The site on the heat-inducible protein from Fusobacterium posed a mixed chemical problem. Hydrophobic side chains from a loop and a helix lay alongside strands rich in glutamate, so a binder had to cover nonpolar surface while leaving the nearby charges paired or in water.

Target sequence: MKKIILSITILISLIGCTNLEKKEESLPQTINSVVELINVEYNLVNIFPDQGLTLGFDENGRIFGYSGLNRFFGRAEIINGSIKIVSLSSTRMGGSREDLIREDQYLTLLKSMTKIQKENENLVLSNEKEEQLIFSVK

Starting nanobody (VHH): EVQLVESGGGVVQPGGSLRLSCVASRITLKKSQMAWYRQTPGNQRDWLATIFVEGSNYYADSVKGRFTVSRDNAKNTVYLQMNSLRPEDTALYYCRDEKYNYWGQGTLVTVSS

Predicted complex (target, then binder):
């Protein structure tokens, strides 16, 4: 009982800094703790699942993939289950009107994502409108 | 447990229309990203449309312009309005809750002359 009370007191006394408990509960997630496979392209499976749309990460926060028309490359910051896509560039392949619209829809959704988490074997990105992109390992 | 019940299927002629309903229990639809799929015998379920909690709706190329997804949060229901139906739209139609991966039992649509 005294050890439990002491542990609670330590946690309370550190609330101003909240270092130990906040760090344990809110420690920044590295990309490896959320994205299981590095340098591998995950497939988008819940929207346009037959169009080969992908997203991959390297260990340094670079992102890459296929937009259904173009290869894209960029950078993302991932901290505590939050994601921020800082930059995104792509090749400039032409295509049908439908392909261009779908590419824009995918990349616009992707750039709007603010949360990232692992759910079972899936990588789930979502935004403040609760729009979700669900990716699966190849 | 979440339960999804589809209804509104039936037999229609080519060019006809149907409206499918999906009523949910144990979840509040205004907080759920929902989708419609269809399946023919011997095949995997094909994605048709996604309706987000807020934001835009998305459609497969095969149904874009003919099918419209909507929701009525007061009735806890998602709809699939199907217009200009074709024989290849004949299938068992399912709604799906994407967060919990629940499927309904399906409602049969048959398009034949």
């Amino acid at each position: 009982m005294k050890k439990i009370i002491l542990s609670i007191t330590i946690l309370i006394s550190l609330i101003g800094c909240t270092n130990l408990e906040k760090k344990e509960e809110s420690l920044p997630q590295t990309i490896n703790s959320v994205v299981e496979l590095i340098n591998v392209e995950y497939n988008l499976v819940n929207i346009f699942p037959d169009q080969g749309l992908t997203l991959g990460f390297d260990e340094n926060g670079r992102i890459f993939g296929y937009s259904g028309l173009n290869r894209f490359f960029g950078r993302a910051e991932i901290i505590n289950g939050s994601i921020k896509i800082v930059s995104l560039s792509s090749t400039r392949m032409g295509g049908s009107r439908e392909d261009l619209i779908r590419e824009d829809q995918y990349l616009t959704l992707l750039k709007s994502m603010t949360k990232i988490q692992k759910e079972n074997e899936n990588l789930v990105l979502s935004n403040e409108k609760e729009e979700q992109l669900i990716f699966s390992v190849k | 447990e979440v339960q999804l019940v589809e209804s509104g299927g039936g037999v229609v002629q080519p060019g006809g229309s149907l409206r499918l309903s999906c009523v949910a229990s144990r979840i509040t639809l205004k907080k759920s990203q929902m989708a419609w799929y269809r399946q023919t015998p011997g095949n995997q379920r094909d994605w048709l449309a996604t309706i987000f909690v807020e934001g835009s709706n998305y459609y497969a190329d095969s149904v874009k312009g003919r099918f419209t997804v909507s929701r009525d949060n007061a009735k806890n229901t998602v709809y699939l309005q199907m217009n200009s139906l074709r024989p290849e739209d004949t299938a068992l139609y399912y709604c799906r809750d994407e967060k919990y991966n629940y499927w309904g039992q399906g409602t049969l649509v048959t398009v034949s002359s």

All structures and binding changes were computed rather than measured, reflecting how a structure predictor rated each mutant's interface. Numbering is sequential along each chain and follows no antibody scheme.

## Phe52Met

Phe52Met, in CDR2, gave a better predicted binder than the starting nanobody and became the current lead. The phenylalanine had rested against target Ile47, Leu109 and Glu131, and methionine kept only the last two. A flexible chain may have fitted this partly polar surface more easily than a ring, though the contacts alone did not explain the gain.

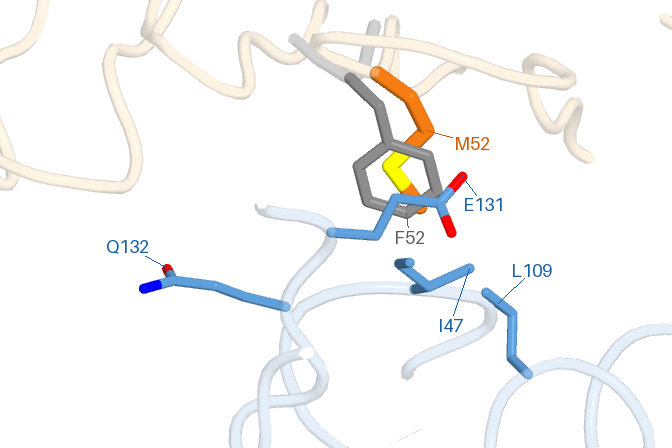
Phe52Met, with the old side chain in gray, the new one in orange, and target Ile47, Leu109, Glu131 and Gln132 in blue. Here and below, any dashes link polar atoms that lie close in one sampled model; the discussion ignores those that don't recur across predictions.

## Glu54Ser

Glu54Ser, also in CDR2, was predicted to be beneficial and was kept. The glutamate had lain against target Lys129. Serine preserved that contact and hydrogen-bonded to target Glu131, as binder Ser56 now did too, while binder Met52 reached target Ile47. Removing a negative charge probably let the loop settle beside Glu131.

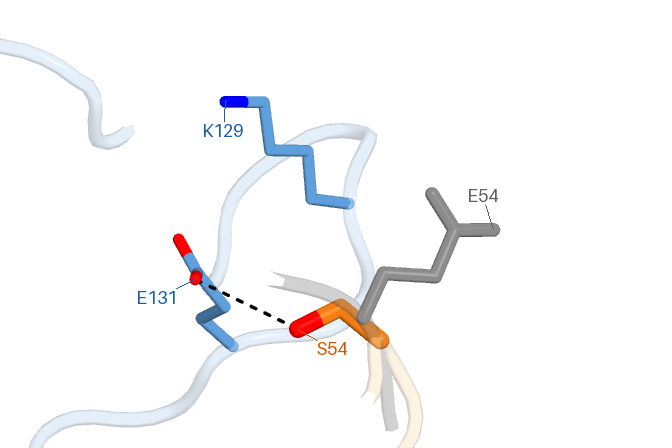
Glu54Ser beside target Lys129 and Glu131.

## Ser54Asp

Ser54Asp made a far poorer predicted binder than the current lead, so serine stayed. Aspartate formed a salt bridge with target Lys129, but brought a like charge close to target Glu131, which lost its hydrogen bonds from binder positions 54 and 56. A salt bridge from binder Lys31 to target Glu130 also went. Both acids had now fared worse than serine, suggesting that repulsion outweighed attraction here.

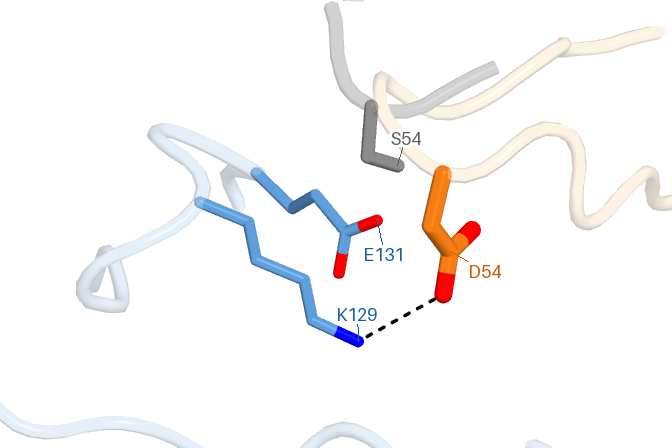
Ser54Asp with target Lys129 and Glu131.

## Met52Asn

Predicted to be strongly deleterious, Met52Asn was discarded. Asparagine still touched target Glu131 but no longer reached Ile47. Binder Ser56 lost its hydrogen bond, and binder Lys99 replaced Lys31 as the partner of target Glu130. A short polar amide was presumably a poor cover for this partly hydrophobic spot.

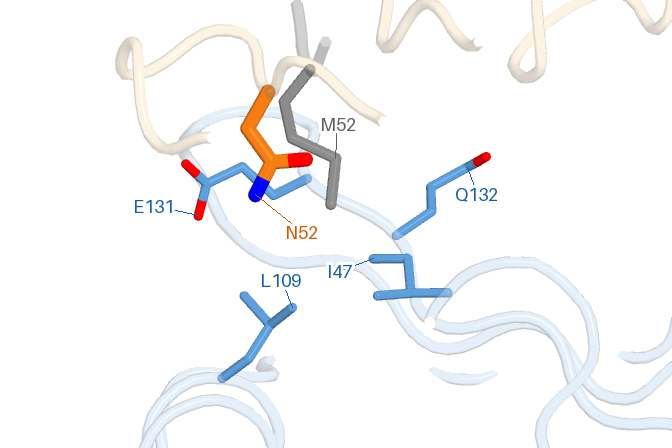
Met52Asn among target Ile47, Leu109, Glu131 and Gln132.

## Ser56Lys

The CDR2 replacement Ser56Lys was predicted to be neutral and was not adopted. Where serine had hydrogen-bonded to target Glu131, lysine only grazed it despite their opposite charges. Binder Lys31 again lost its salt bridge, so neither interaction seemed essential.

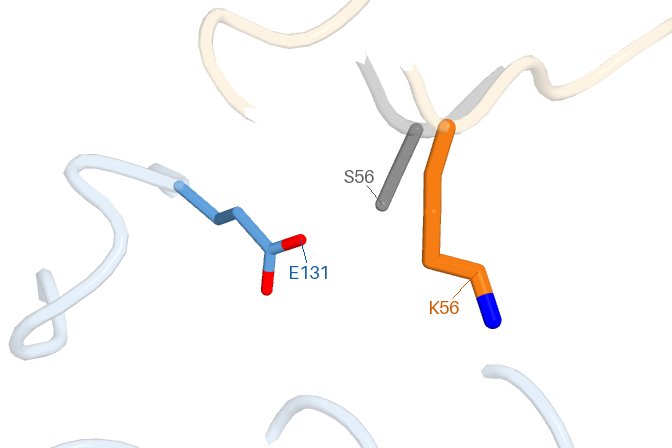
Ser56Lys next to target Glu131.

## Tyr58Arg

With Tyr58Arg in CDR2, the nanobody was a poorer predicted binder, and tyrosine was retained. The ring had covered target Ile47, Phe48, Gln105 and Leu109, whereas arginine missed Leu109. Binder Met52 picked up that leucine, and binder Val53 shifted from target Glu130 to Glu131. A charged group probably suited this largely nonpolar patch less well than a ring.

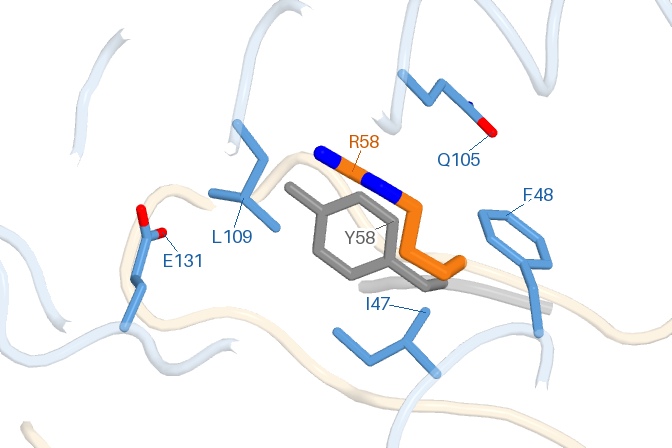
Tyr58Arg with target Ile47, Phe48, Gln105, Leu109 and Glu131.

## Gln33Val

Gln33Val, in CDR1, produced a better predicted binder that took over as the current lead. Valine gave up glutamine's hydrogen bond to the backbone of target Gln132, but stayed against that residue and also reached Ile134. Binder Thr50 now met target Asn46, while target Gln132 gained contact with binder Met52 and a backbone hydrogen bond with binder Val53. This closer fit apparently outweighed the losses, which included the hydrogen bond from binder Ser54 to target Glu131.

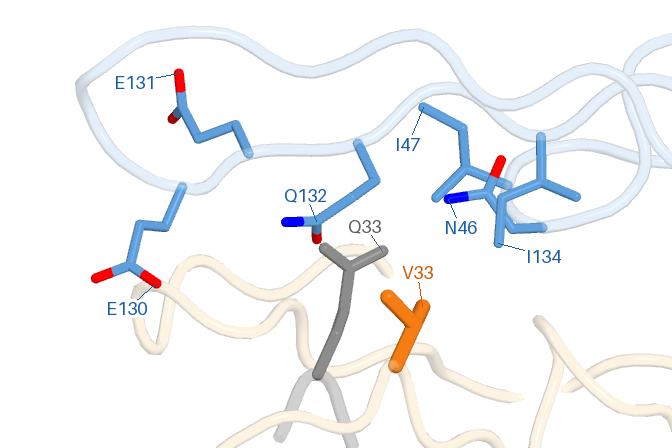
Gln33Val with target Asn46, Ile47, Glu130, Glu131, Gln132 and Ile134.

## Val33Ile

Val33Ile was predicted to be highly deleterious, leaving valine in place. Although larger by one carbon, isoleucine lost target Ile134 and kept only Gln132. The new contact of binder Thr50 and the backbone hydrogen bond of binder Val53 both disappeared, as though the extra bulk had propped the surfaces apart.

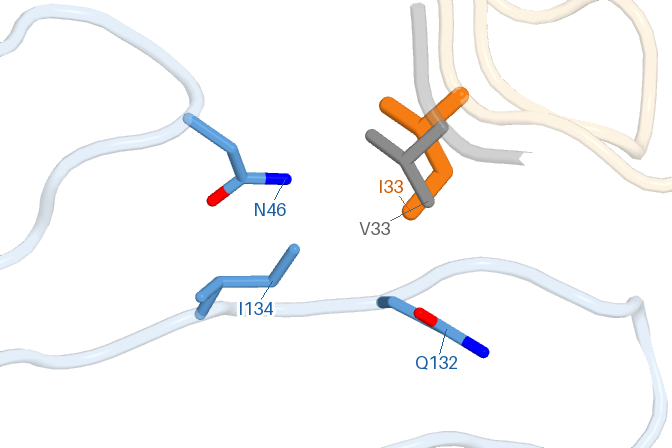
Val33Ile near target Asn46, Gln132 and Ile134.

## Lys99Arg

In CDR3, Lys99Arg left predicted binding about the same, and the current lead stood. Lysine had touched target Glu119 and made a backbone hydrogen bond to Asn122. Arginine traded that bond for a salt bridge with Glu119 and contact with target Ile134, apparently an even exchange.

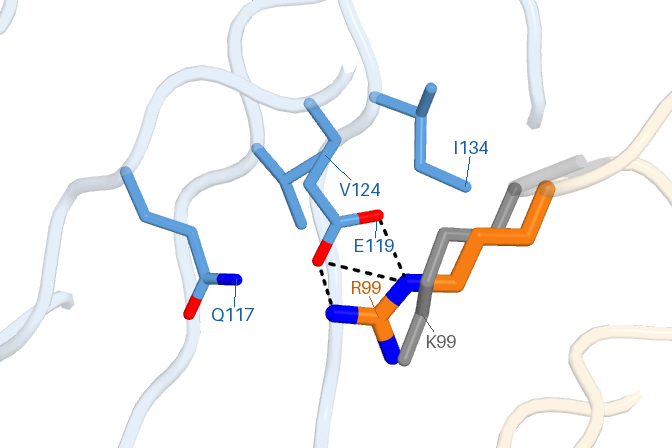
Lys99Arg with target Gln117, Glu119, Val124 and Ile134.

## Tyr100Arg

The neighbouring replacement Tyr100Arg was neutral in the prediction and was set aside. Tyrosine's hydrogen bond to target Glu119 vanished, and arginine merely brushed target Asn120. Binder Lys99 gained contact with target Ile134, which may have compensated.

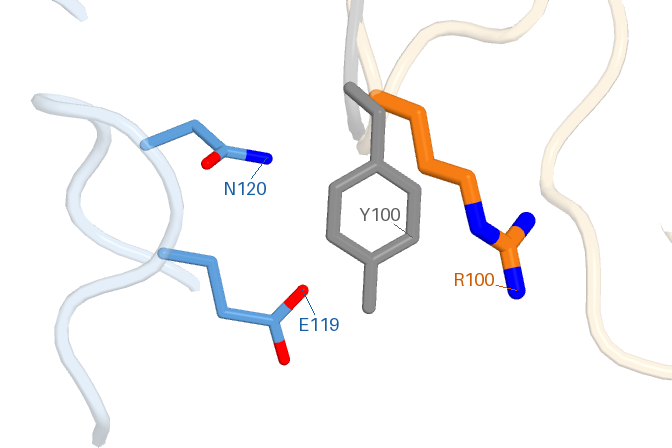
Tyr100Arg near target Glu119 and Asn120.

## Glu98Gln

Glu98Gln, in the binder's CDR3, yielded a much poorer predicted binder and did not displace the current lead. Acid and amide both lay against target Asn46, so the local contacts offered no explanation. Farther off, binder Val53 lost both its packing and its backbone hydrogen bond with target Gln132.

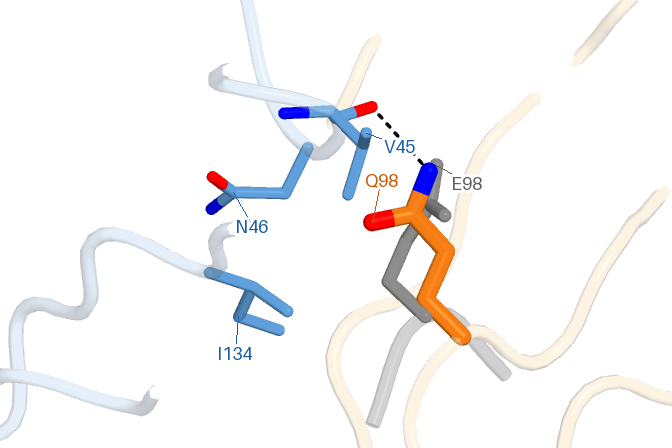
Binder Glu98Gln with target Val45, Asn46 and Ile134.

## Val53Leu

The prediction for Val53Leu, in CDR2, was strongly deleterious, and the mutant was dropped. Leucine stayed on target Glu130 but lost valine's packing and backbone hydrogen bond with Gln132, while binder Met52 left target Glu131. The longer side chain may have pushed the loop off the strand. A new salt bridge from binder Lys99 to target Glu119 did not make up for this.

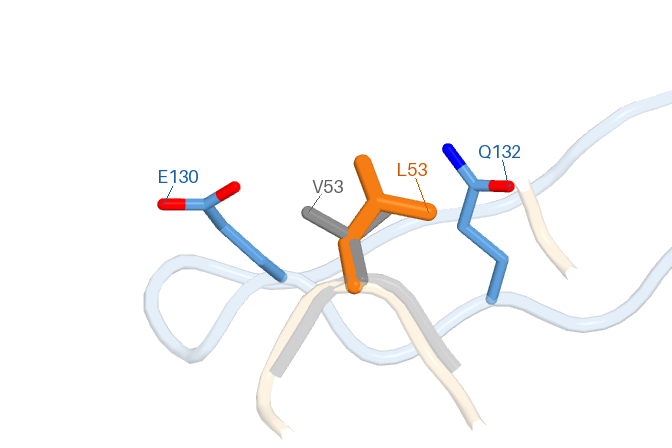
Val53Leu beside target Glu130 and Gln132.

## Tyr100Lys

Tyr100Lys was neither a better nor a poorer predicted binder, so it was not carried forward. A salt bridge to target Glu119 replaced tyrosine's hydrogen bond, and binder Lys99 again reached target Ile134. Position 100 appeared tolerant, at least of the side chains tried.

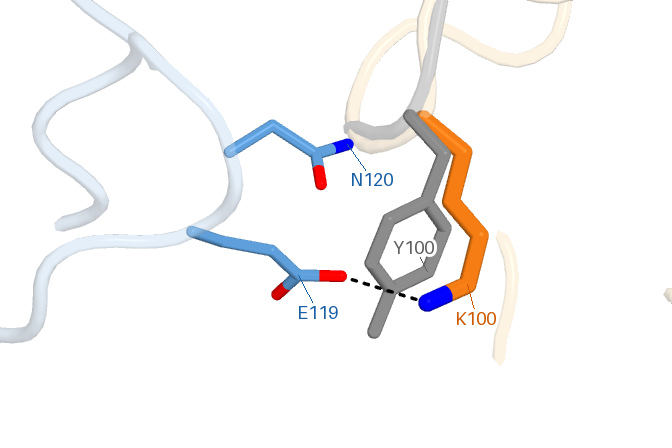
Tyr100Lys near target Glu119 and Asn120.

## Glu98Gln/Lys99Arg/Tyr100Arg/Asn101Asp

The CDR3 mutant Glu98Gln/Lys99Arg/Tyr100Arg/Asn101Asp was a better predicted binder, and all four replacements entered the current lead. Binder Gln98 kept the contact with target Asn46 and added a hydrogen bond to its backbone, as did framework Trp47. Binder Arg99 formed a salt bridge with target Glu119. Positions 100 and 101, previously bonded to target Glu119 and grazing Asn122 respectively, had no persistent contact.

Individually, Glu98Gln had been predicted to be strongly deleterious and the two arginines neutral, while Asn101Asp was never tried alone. No single replacement could therefore take the credit.

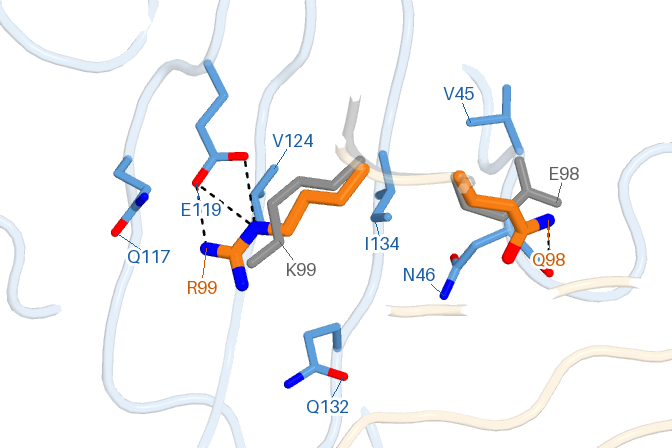
Lys99Arg and Glu98Gln with target Val45, Asn46, Gln117, Glu119, Val124, Gln132 and Ile134.

## Val33Tyr/Met52Val/Tyr58Leu/Gln98His

Spanning all three CDRs, Val33Tyr/Met52Val/Tyr58Leu/Gln98His was a far poorer predicted binder and was rejected. The old side chains had together covered target Asn46, Ile47, Phe48, Gln105, Leu109, Glu131, Gln132 and Ile134. The mutant could not be placed reliably on the target, so its contacts were unknown. Crowding at position 33 would fit the Val33Ile result, but any of the four replacements could have contributed.

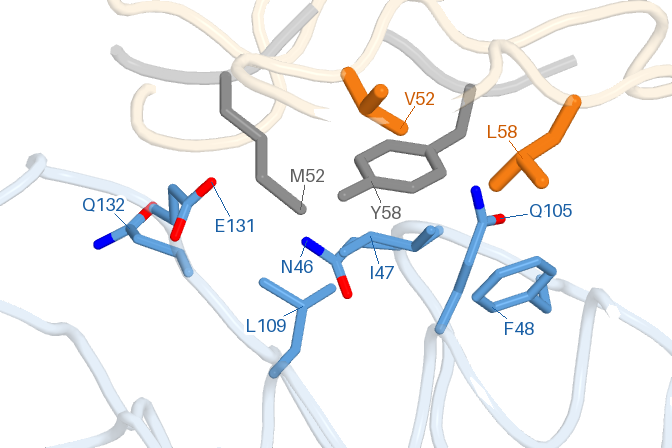
Tyr58Leu and Met52Val with target Asn46, Ile47, Phe48, Gln105, Leu109, Glu131 and Gln132.

## The final design

The best design carried Gln33Val/Phe52Met/Glu54Ser/Glu98Gln/Lys99Arg/Tyr100Arg/Asn101Asp. It was a far better predicted binder than the starting nanobody, with a confidently modelled interface.

Final sequence: EVQLVESGGGVVQPGGSLRLSCVASRITLKKSVMAWYRQTPGNQRDWLATIMVSGSNYYADSVKGRFTVSRDNAKNTVYLQMNSLRPEDTALYYCRDQRRDYWGQGTLVTVSS

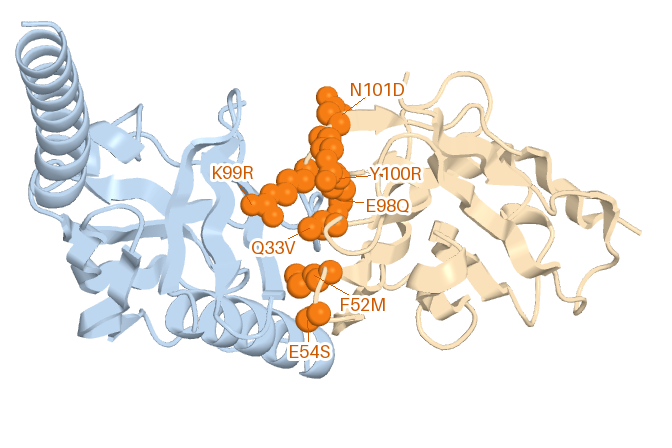
The final complex, with the target in pale blue, the binder in pale orange and the side chains that differ from the start as orange spheres.

## What the predictions favored

Over the target's hydrophobic patch around Ile47 and Phe48, the predictions favored an aromatic tyrosine at binder position 58 and a flexible, nonpolar methionine at 52. Binder Trp47 and Thr50 completed the cover and hydrogen-bonded to the backbone of target Asn46, while framework Asp61 and Lys64 paired with target Arg102 and Glu98. These last four binder residues were never varied.

Along the target strand from Glu130 to Ile134, small side chains did best: valine at binder positions 33 and 53, and uncharged serine at 54. The backbone hydrogen bond between binder Val53 and target Gln132 looked worth protecting, since three much poorer predicted binders had lost it. In CDR3, Gln98 on target Asn46 and Arg99 on target Glu119 were favored only as part of the combined replacement.

The predictions argued against extra bulk at binder positions 33 and 53, an acid at 54, a short polar residue at 52 and arginine at 58. No single replacement that added a salt bridge improved predicted binding, which suggested that close fit mattered more here than additional charge pairs.